# Changing an antibody's side chains against an HMA domain

A surface that mixes charges with exposed rings poses an awkward chemical problem. A binder must cover the nonpolar parts while compensating the polar groups for any water it displaces. This site, on the HMA domain-containing protein of Gilvibacter sp. SZ-19, placed helical lysines and glutamates beside a patch of proline and aromatic residues and a neighboring strand.

Target sequence: MASSTAVNAQTSEQELTYVKVEVKGLACPFCAYGLEKKLKETDGVKNIKINVEEGIAYLTVLKSKKPAKKMLEKIVTDAGFTPSSIVFSENPFEMKDEN

Starting antibody Fv: VH: EVQLVESGGGLIQPGGSLRLSCVVSGFTIRFNRISWIRQAPGKGLEWVSVIQQLDATLYADSVKGRFTISRDSSQNTLYLQMNSLRAEDTAVYYCARENFYFDAWGQGTLVTVSS VL: DIQMTQSPSPLSASVGDRVTITCQASQDIRNYLNWYQQKPGKAPKLLIHDAKTLAAGVPSRFSGSGSGTDFTFTISSLQPEDIATYYCQQDYEIITTFGGGTKVEIK

This is the structural model for those sequences.
Amino acid sequence: MASSTAVNAQTSEQELTYVKVEVKGLACPFCAYGLEKKLKETDGVKNIKINVEEGIAYLTVLKSKKPAKKMLEKIVTDAGFTPSSIVFSENPFEMKDEN
Amino acid sequence: EVQLVESGGGLIQPGGSLRLSCVVSGFTIRFNRISWIRQAPGKGLEWVSVIQQLDATLYADSVKGRFTISRDSSQNTLYLQMNSLRAEDTAVYYCARENFYFDAWGQGTLVTVSS
Amino acid sequence: DIQMTQSPSPLSASVGDRVTITCQASQDIRNYLNWYQQKPGKAPKLLIHDAKTLAAGVPSRFSGSGSGTDFTFTISSLQPEDIATYYCQQDYEIITTFGGGTKVEIK
């Protein structure tokens, strides 16, 4: 009798989701440092890029720890800015890279 | 693969000027914070300067008014213009990318300021 | 600027020893403290970020703890390849500062 062995490679699946946070009043790159630090404190955040010219923070977060929209709004407000819109996506947002 | 490569170090007399370059690859410098960090021979690490979006810059007090950080995003190159050099500026100069923390460093370029 | 005071420096230990390095900030920096390893002739390498989180690929014998002003870095069992200088660094402010470094040697 032939013995079949199913070989499953151990797969570490890291499911990510992406967040675009539009922010009014974001005009100074060094003022944005405080916003970045507050967003970084959110559990599950893996990456943050802030485009100051657009007024947009782009977050990569663990899907299992996706922050609530209201939580993100509070973080933006607590950092001294006004939240405008917050959009979640399964795919990365394209960040504008022109002047 | 992220890489940073410093160049432009050398021997210079006090009061002289020198320009360092840092060529990056594997990321664009437009949206990143990139710093110059230096280390005098046998000494610790000292942050020197940072540049980020919209050419926003900060300097350590020890270099303010003498050093200018700049970049050419089309060349993916960071610069450090060093004027009025002093003996205490002698160090290996690193460029380093900040992505929450300094997660990528170049190998450094040596600047020696000596009579 | 936020001053970072690091001790001991230098430090001699035997292979297999538990090594402890401390770092003290001049003000509360919450958990915004990172640890770097620098081997002779090389650029620094991040080991620990945010006081206690290991960077990717860093061996579990390295650990960090603390918050506020007092932070500790530990090597649970010193290996020969751990000969290096270790630096703490605060990034609570964008004007970042490093500790003076701790050179770890094998005796």

All structures and binding outcomes were computed, and none was measured. Numbering is sequential along each chain. Binder residues are labeled heavy or light, and all others belong to the target.

## Design 1: heavy phenylalanine 31 to histidine, light arginine 30 to glutamine, light isoleucine 94 to valine

Heavy Phe31 lay against the target's Asn51, Met95, Lys96 and Asp97. Light Arg30 paired with Glu41, and light Ile94 touched Phe30 and Tyr33. Together, these changes greatly worsened predicted binding.

No reliable pose emerged. Losing a salt bridge along with nonpolar surface may have been too costly.

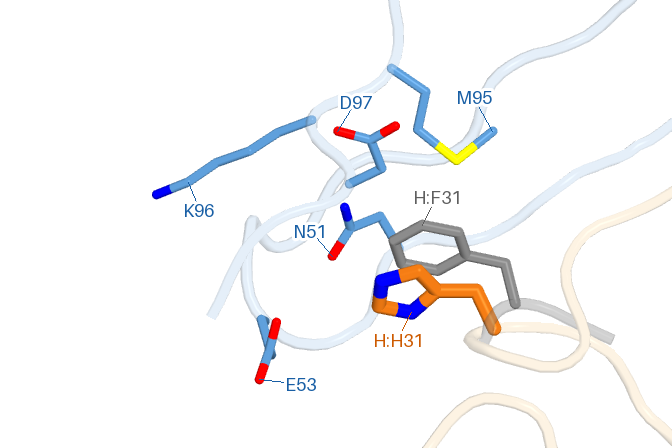
Heavy phenylalanine 31 (gray) to histidine (orange), overlaid on the earlier pose near target Asn51, Met95 and Asp97 (blue). Each close-up shows one of several predicted models, with close polar atoms joined by dashes; a bond that most other predictions lack is treated as absent in the text.

## Design 2: heavy phenylalanine 100 to asparagine

Heavy Phe100, in CDR-H3, rested against target Lys40, Lys46, Asn47 and Ile48. In the model, asparagine left the binder far better at binding than the start, and it was carried forward.

Heavy Asn100 hydrogen-bonded to Glu36, Asn47 and the Ile48 backbone, while heavy Asn99 gained a bond to Asn47. An amide both donates and accepts hydrogen bonds, which probably suited this polar spot better than a ring.

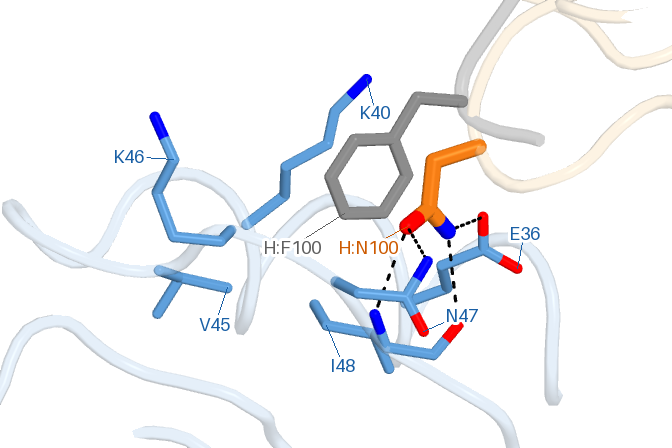
Heavy phenylalanine 100 to asparagine, near target Glu36, Asn47 and Ile48.

## Design 3: heavy leucine 58 to alanine, heavy asparagine 100 to phenylalanine, light isoleucine 94 to methionine

Heavy Leu58 touched target Phe30, light Ile94 touched Tyr33, and heavy Asn100 held its new hydrogen bonds. Adding these changes was expected to make binding much weaker than in design 2.

Heavy Phe100 resumed its old packing without those bonds, heavy Ala58 scarcely reached Phe30, and light Met94 met Phe30 and Tyr33. Undoing the earlier gain plausibly contributed, although the other changes may have too.

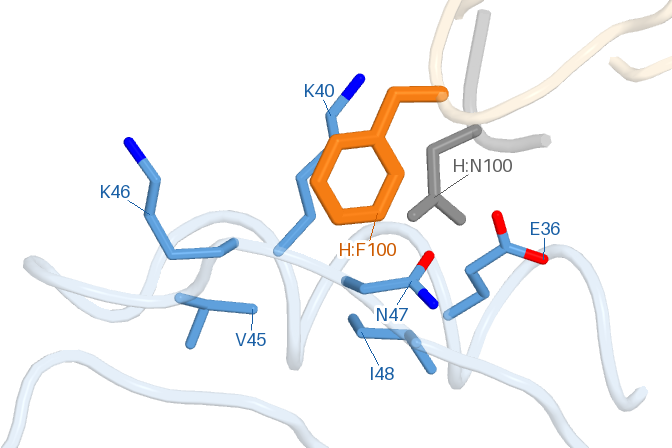
Heavy asparagine 100 to phenylalanine, near target Lys40, Asn47 and Ile48.

## Design 4: heavy asparagine 32 to aspartate, light glutamate 93 to leucine

Heavy Asn32 hydrogen-bonded to target Lys49, and the backbone of light Glu93 to Tyr33. Next to the best design so far, this variant was predicted to bind about equally well, and it was set aside.

Heavy Asp32 formed a salt bridge with Lys49, while light Leu93 only grazed Tyr33. The effects may have canceled, or both may have been small.

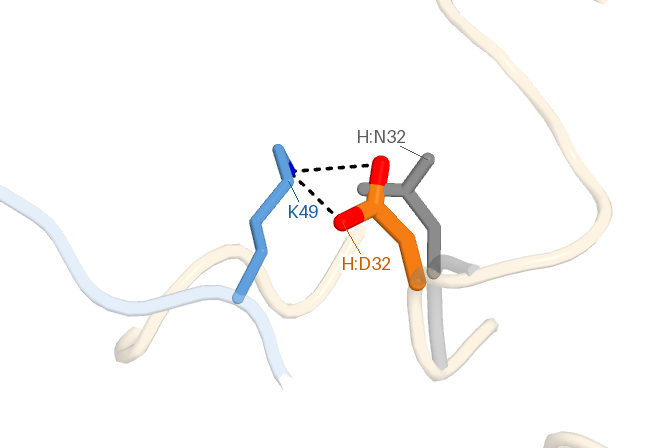
Heavy asparagine 32 to aspartate, beside target Lys49.

## Design 5: heavy arginine 33 to leucine, heavy asparagine 99 to leucine, light aspartate 91 to phenylalanine

Heavy Arg33 lay on target Tyr33 and paired with Glu36. Heavy Asn99 hydrogen-bonded to Asn47 and Lys49. Light Asp91 paired with Lys37, its backbone bonding to Tyr33 and Lys37. With these changes, the modelled binder appeared to bind far less tightly than design 2.

It could not be placed reliably. Nonpolar replacements probably left the target's charges without partners.

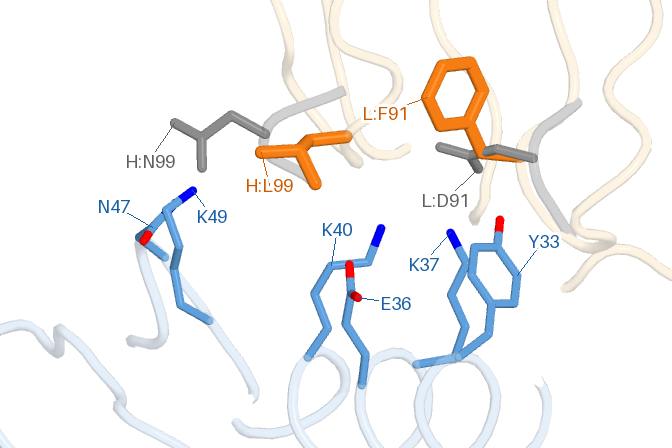
Heavy asparagine 99 to leucine and light aspartate 91 to phenylalanine, overlaid on the earlier pose near target Lys37, Asn47 and Lys49.

## Design 6: heavy phenylalanine 31 to leucine, arginine 33 to valine, tyrosine 101 to tryptophan

Heavy Phe31 touched target Asn51 and Met95, heavy Arg33 engaged Tyr33 and Glu36, and heavy Tyr101 leaned on Lys40. The result was a far looser predicted binder than the best design so far.

Its pose was uncertain. Like design 5, it lacked heavy Arg33, a suggestive pattern that did not isolate the cause.

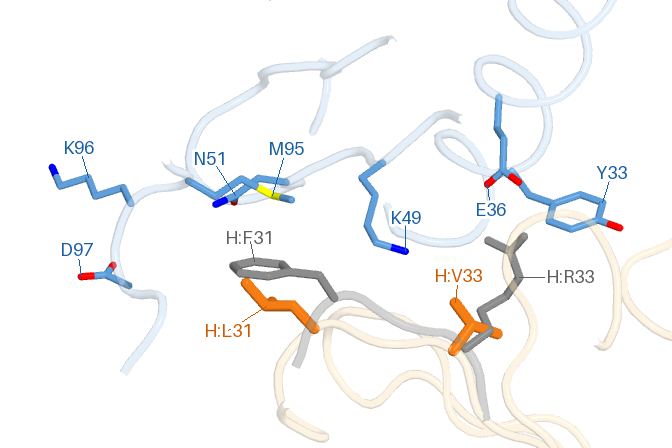
Heavy phenylalanine 31 to leucine and arginine 33 to valine, overlaid on the earlier pose near target Tyr33, Glu36 and Asn51.

## Design 7: light aspartate 50 to glycine, aspartate 91 to tyrosine

Light Asp50 formed a salt bridge with target Lys40, and light Asp91 with Lys37. Replacing both sharply worsened predicted binding relative to design 2.

The model found no dependable arrangement. Withdrawing both carboxylates may have left these neighboring lysines poorly compensated.

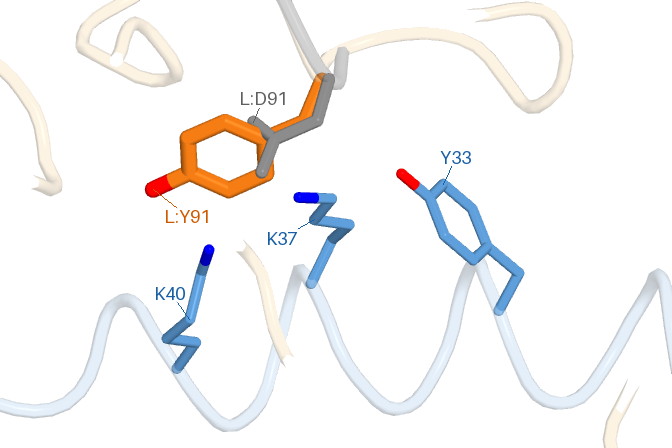
Light aspartate 91 to tyrosine, overlaid on the earlier pose near target Tyr33, Lys37 and Lys40.

## Design 8: heavy arginine 33 to phenylalanine

Heavy Arg33, in CDR-H1, combined packing against target Tyr33 with a salt bridge to Glu36. In the model, phenylalanine alone left the binder far worse at binding than design 2.

No trustworthy pose resulted. A ring might pack against tyrosine but cannot balance glutamate's charge, so the salt bridge probably mattered.

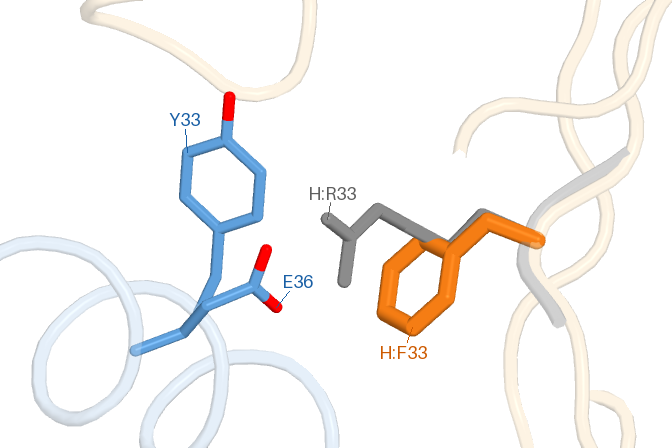
Heavy arginine 33 to phenylalanine, overlaid on the earlier pose near target Tyr33 and Glu36.

## Design 9: heavy leucine 54 to histidine, light tyrosines 32 and 92 to phenylalanine

Heavy Leu54 touched target Pro29 and Glu53. Light Tyr32 lay along Lys37, Lys40 and Glu41, hydrogen-bonding to Glu41 and the Lys37 backbone, while light Tyr92 grazed Tyr33. Adding these changes was expected to make little difference to binding, so design 2 stayed.

Heavy His54 met Val52, light Phe32 lacked the hydrogen bonds, and light Phe92 remained peripheral. New salt bridges, from heavy Arg30 to Glu98 and light Asp91 to Lys40, may have offset the losses.

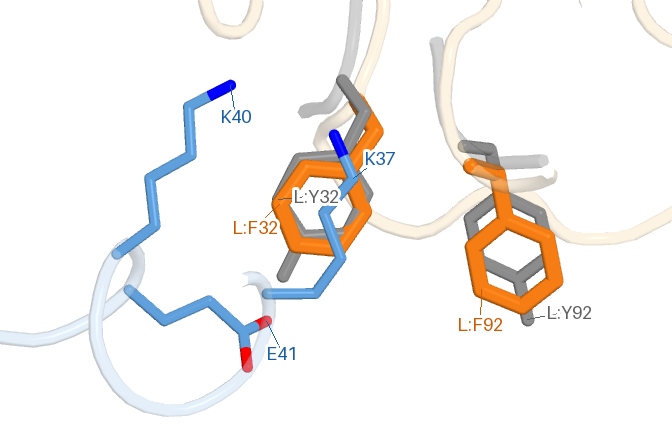
Light tyrosines 32 and 92 to phenylalanine, near target Lys37, Lys40 and Glu41.

## Design 10: heavy phenylalanine 31 to leucine, heavy leucine 54 to methionine, light glutamate 93 to threonine

Heavy Phe31 contacted target Asn51 and Met95, heavy Leu54 contacted Pro29 and Glu53, and light Glu93 bonded to Tyr33 through its backbone. Next to design 2, this variant was predicted to bind better, and all three changes were kept.

Heavy Leu31 retained Asn51, heavy Met54 added Val52, and light Thr93 preserved the backbone bond. Heavy Thr28 also gained a hydrogen bond to Asp97. Flexible methionine may have fitted more closely, but its contribution was not isolated.

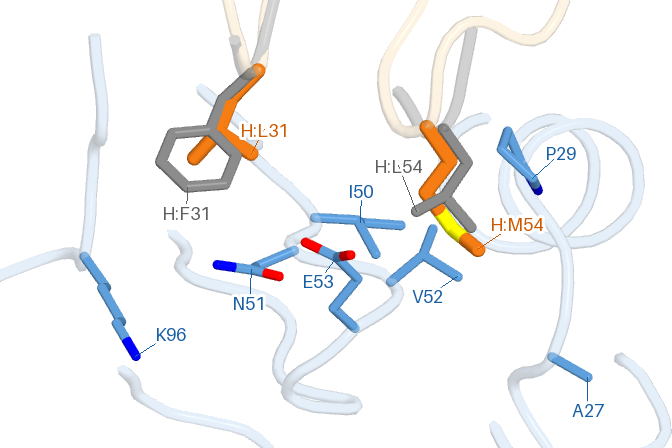
Heavy phenylalanine 31 to leucine and leucine 54 to methionine, near target Pro29, Asn51 and Val52.

## Design 11: heavy arginine 33 to phenylalanine

In design 10, heavy Arg33 still engaged target Tyr33 and Glu36. With phenylalanine there, the modelled binder appeared to bind far less tightly.

The pose was again unresolved, suggesting that improvements elsewhere could not replace the arginine's interactions.

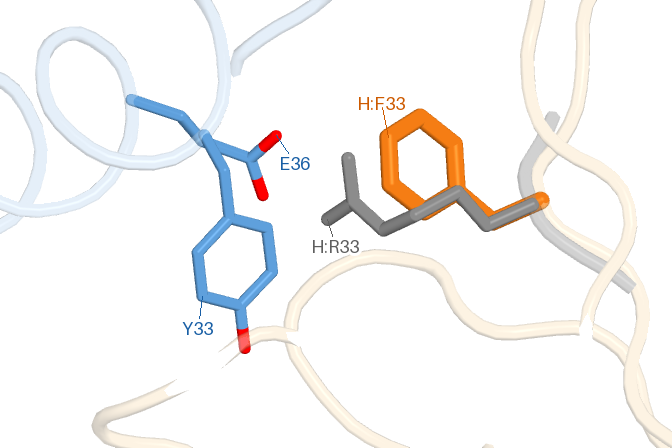
Heavy arginine 33 to phenylalanine, superimposed on the earlier pose beside target Tyr33 and Glu36.

## Design 12: heavy leucine 31 to tyrosine, alanine 56 to leucine

Heavy Leu31 touched target Asn51, and heavy Ala56 sat against Pro29 and Phe30. Enlarging both gave a much looser predicted binder than the best design so far.

Heavy Tyr31 packed more widely and hydrogen-bonded to Asn51 and the Lys96 backbone. Heavy Leu56 kept the same partners, while heavy Thr28 lost its bond to Asp97. These contacts did not explain so large a decline.

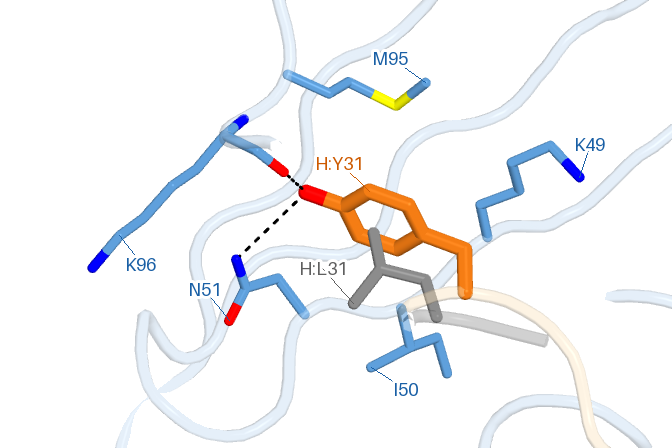
Heavy leucine 31 to tyrosine, near target Asn51, Met95 and Lys96.

## Design 13: heavy leucine 31 to aspartate, heavy threonine 57 to tryptophan, light tyrosine 92 to lysine

Heavy Leu31 rested on target Asn51, whereas heavy Thr57 only brushed Phe30 and light Tyr92 brushed Tyr33. The combination greatly worsened predicted binding relative to design 10.

All the replacements made only marginal contact. Heavy Glu98 gained a hydrogen bond to Tyr33, but heavy Thr28 lost Asp97 and heavy Arg30 lost its bond to the Lys96 backbone. A loosened CDR-H1 was one possible explanation.

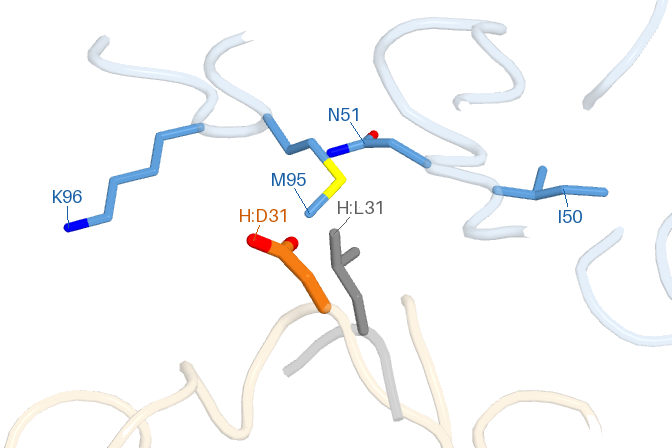
Heavy leucine 31 to aspartate, near target Ile50, Asn51 and Met95.

## Design 14: light tyrosine 32 to histidine, aspartate 50 to glycine

Light Tyr32 lay along target Lys37, Lys40 and Glu41, bonding to Glu41 and the Lys37 backbone. Light Asp50 paired with Lys40. In the model, these changes left the binder better at binding than design 10, and both were kept.

Light His32 still touched Lys37 and hydrogen-bonded to Glu41, light Gly50 made no lasting contact, and heavy Asn100 gained packing against Ile48. Smaller side chains may have let the interface settle, though the contacts offered no clear explanation. Tolerance of glycine here pointed suspicion in design 7 toward the change at light Asp91.

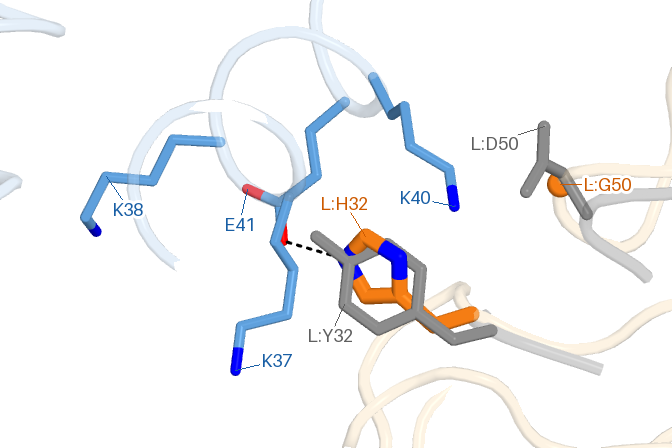
Light tyrosine 32 to histidine and aspartate 50 to glycine, near target Lys37, Lys40 and Glu41.

## Design 15: light isoleucine 94 to tyrosine

Light Ile94, in CDR-L3, lay against target Phe30 and Tyr33. Introducing tyrosine was expected to leave binding about the same as in design 14, so isoleucine stayed.

Light Tyr94 covered the same rings, suggesting that either aliphatic or aromatic packing could serve.

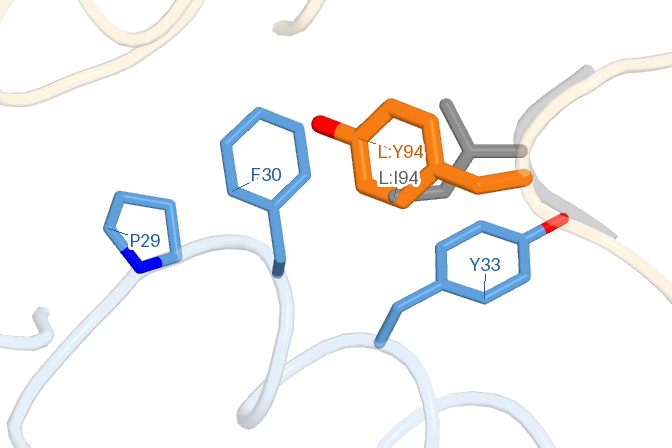
Light isoleucine 94 to tyrosine, near target Pro29, Phe30 and Tyr33.

## Design 16: heavy arginine 33 to glutamine, asparagine 100 to aspartate

Heavy Arg33 engaged target Tyr33 and Glu36, while heavy Asn100 hydrogen-bonded with Glu36, Lys40, Asn47 and Ile48. With both changed, the modelled binder appeared to bind far less tightly than the best design so far.

No reliable complex emerged. Removing a positive charge and adding a negative one near Glu36 plausibly turned attraction into repulsion.

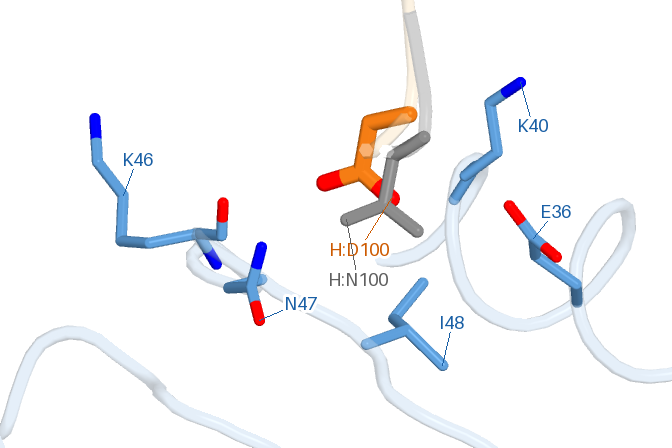
Heavy asparagine 100 to aspartate, overlaid on the earlier pose near target Glu36, Lys40 and Asn47.

## The resulting antibody

Design 14 was the overall best, predicted to bind far better than the start. It carried heavy Leu31, Met54 and Asn100 with light His32, Gly50 and Thr93.

Final sequence: VH: EVQLVESGGGLIQPGGSLRLSCVVSGFTIRLNRISWIRQAPGKGLEWVSVIQQMDATLYADSVKGRFTISRDSSQNTLYLQMNSLRAEDTAVYYCARENNYFDAWGQGTLVTVSS VL: DIQMTQSPSPLSASVGDRVTITCQASQDIRNHLNWYQQKPGKAPKLLIHGAKTLAAGVPSRFSGSGSGTDFTFTISSLQPEDIATYYCQQDYTIITTFGGGTKVEIK

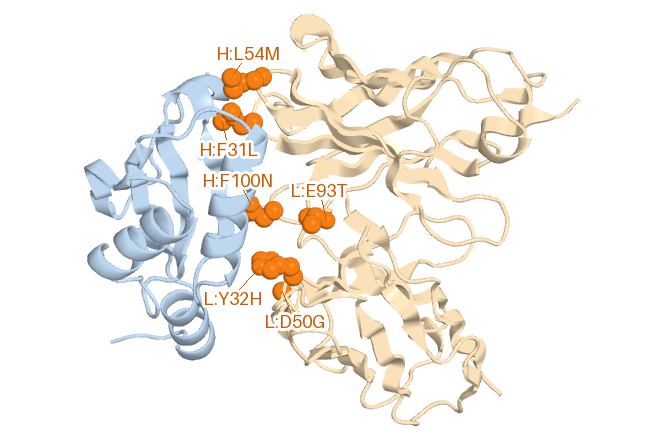
The final complex, with the target pale blue, the binder pale orange and side chains differing from the start as orange spheres.

## What this target wants from a binder

The predictions favored matched polar chemistry around target Glu36. Heavy Arg33 supplied a positive partner while packing on Tyr33, and heavy Asn100 supplied a neutral amide that also reached Asn47 and Ile48. Heavy Asn32, Gln53 and Asn99 extended the hydrogen bonding along the target strand.

Along the charged helix, the favored design kept an acid at light 91, finally paired with Lys40, and offered light Arg30 and His32 to Glu41. Around Pro29, Phe30 and Tyr33, it placed nonpolar heavy Met54, Ala56 and Leu58, with isoleucine or tyrosine serving at light 94. Most of these positions were never varied alone.

The predictions argued against replacing heavy Arg33 or putting phenylalanine at heavy 100. Less certainly, because other changes came with them, they disfavored rings at light 91 and histidine, tyrosine or aspartate at heavy 31. Extra contacts or an added salt bridge did not guarantee tighter predicted binding.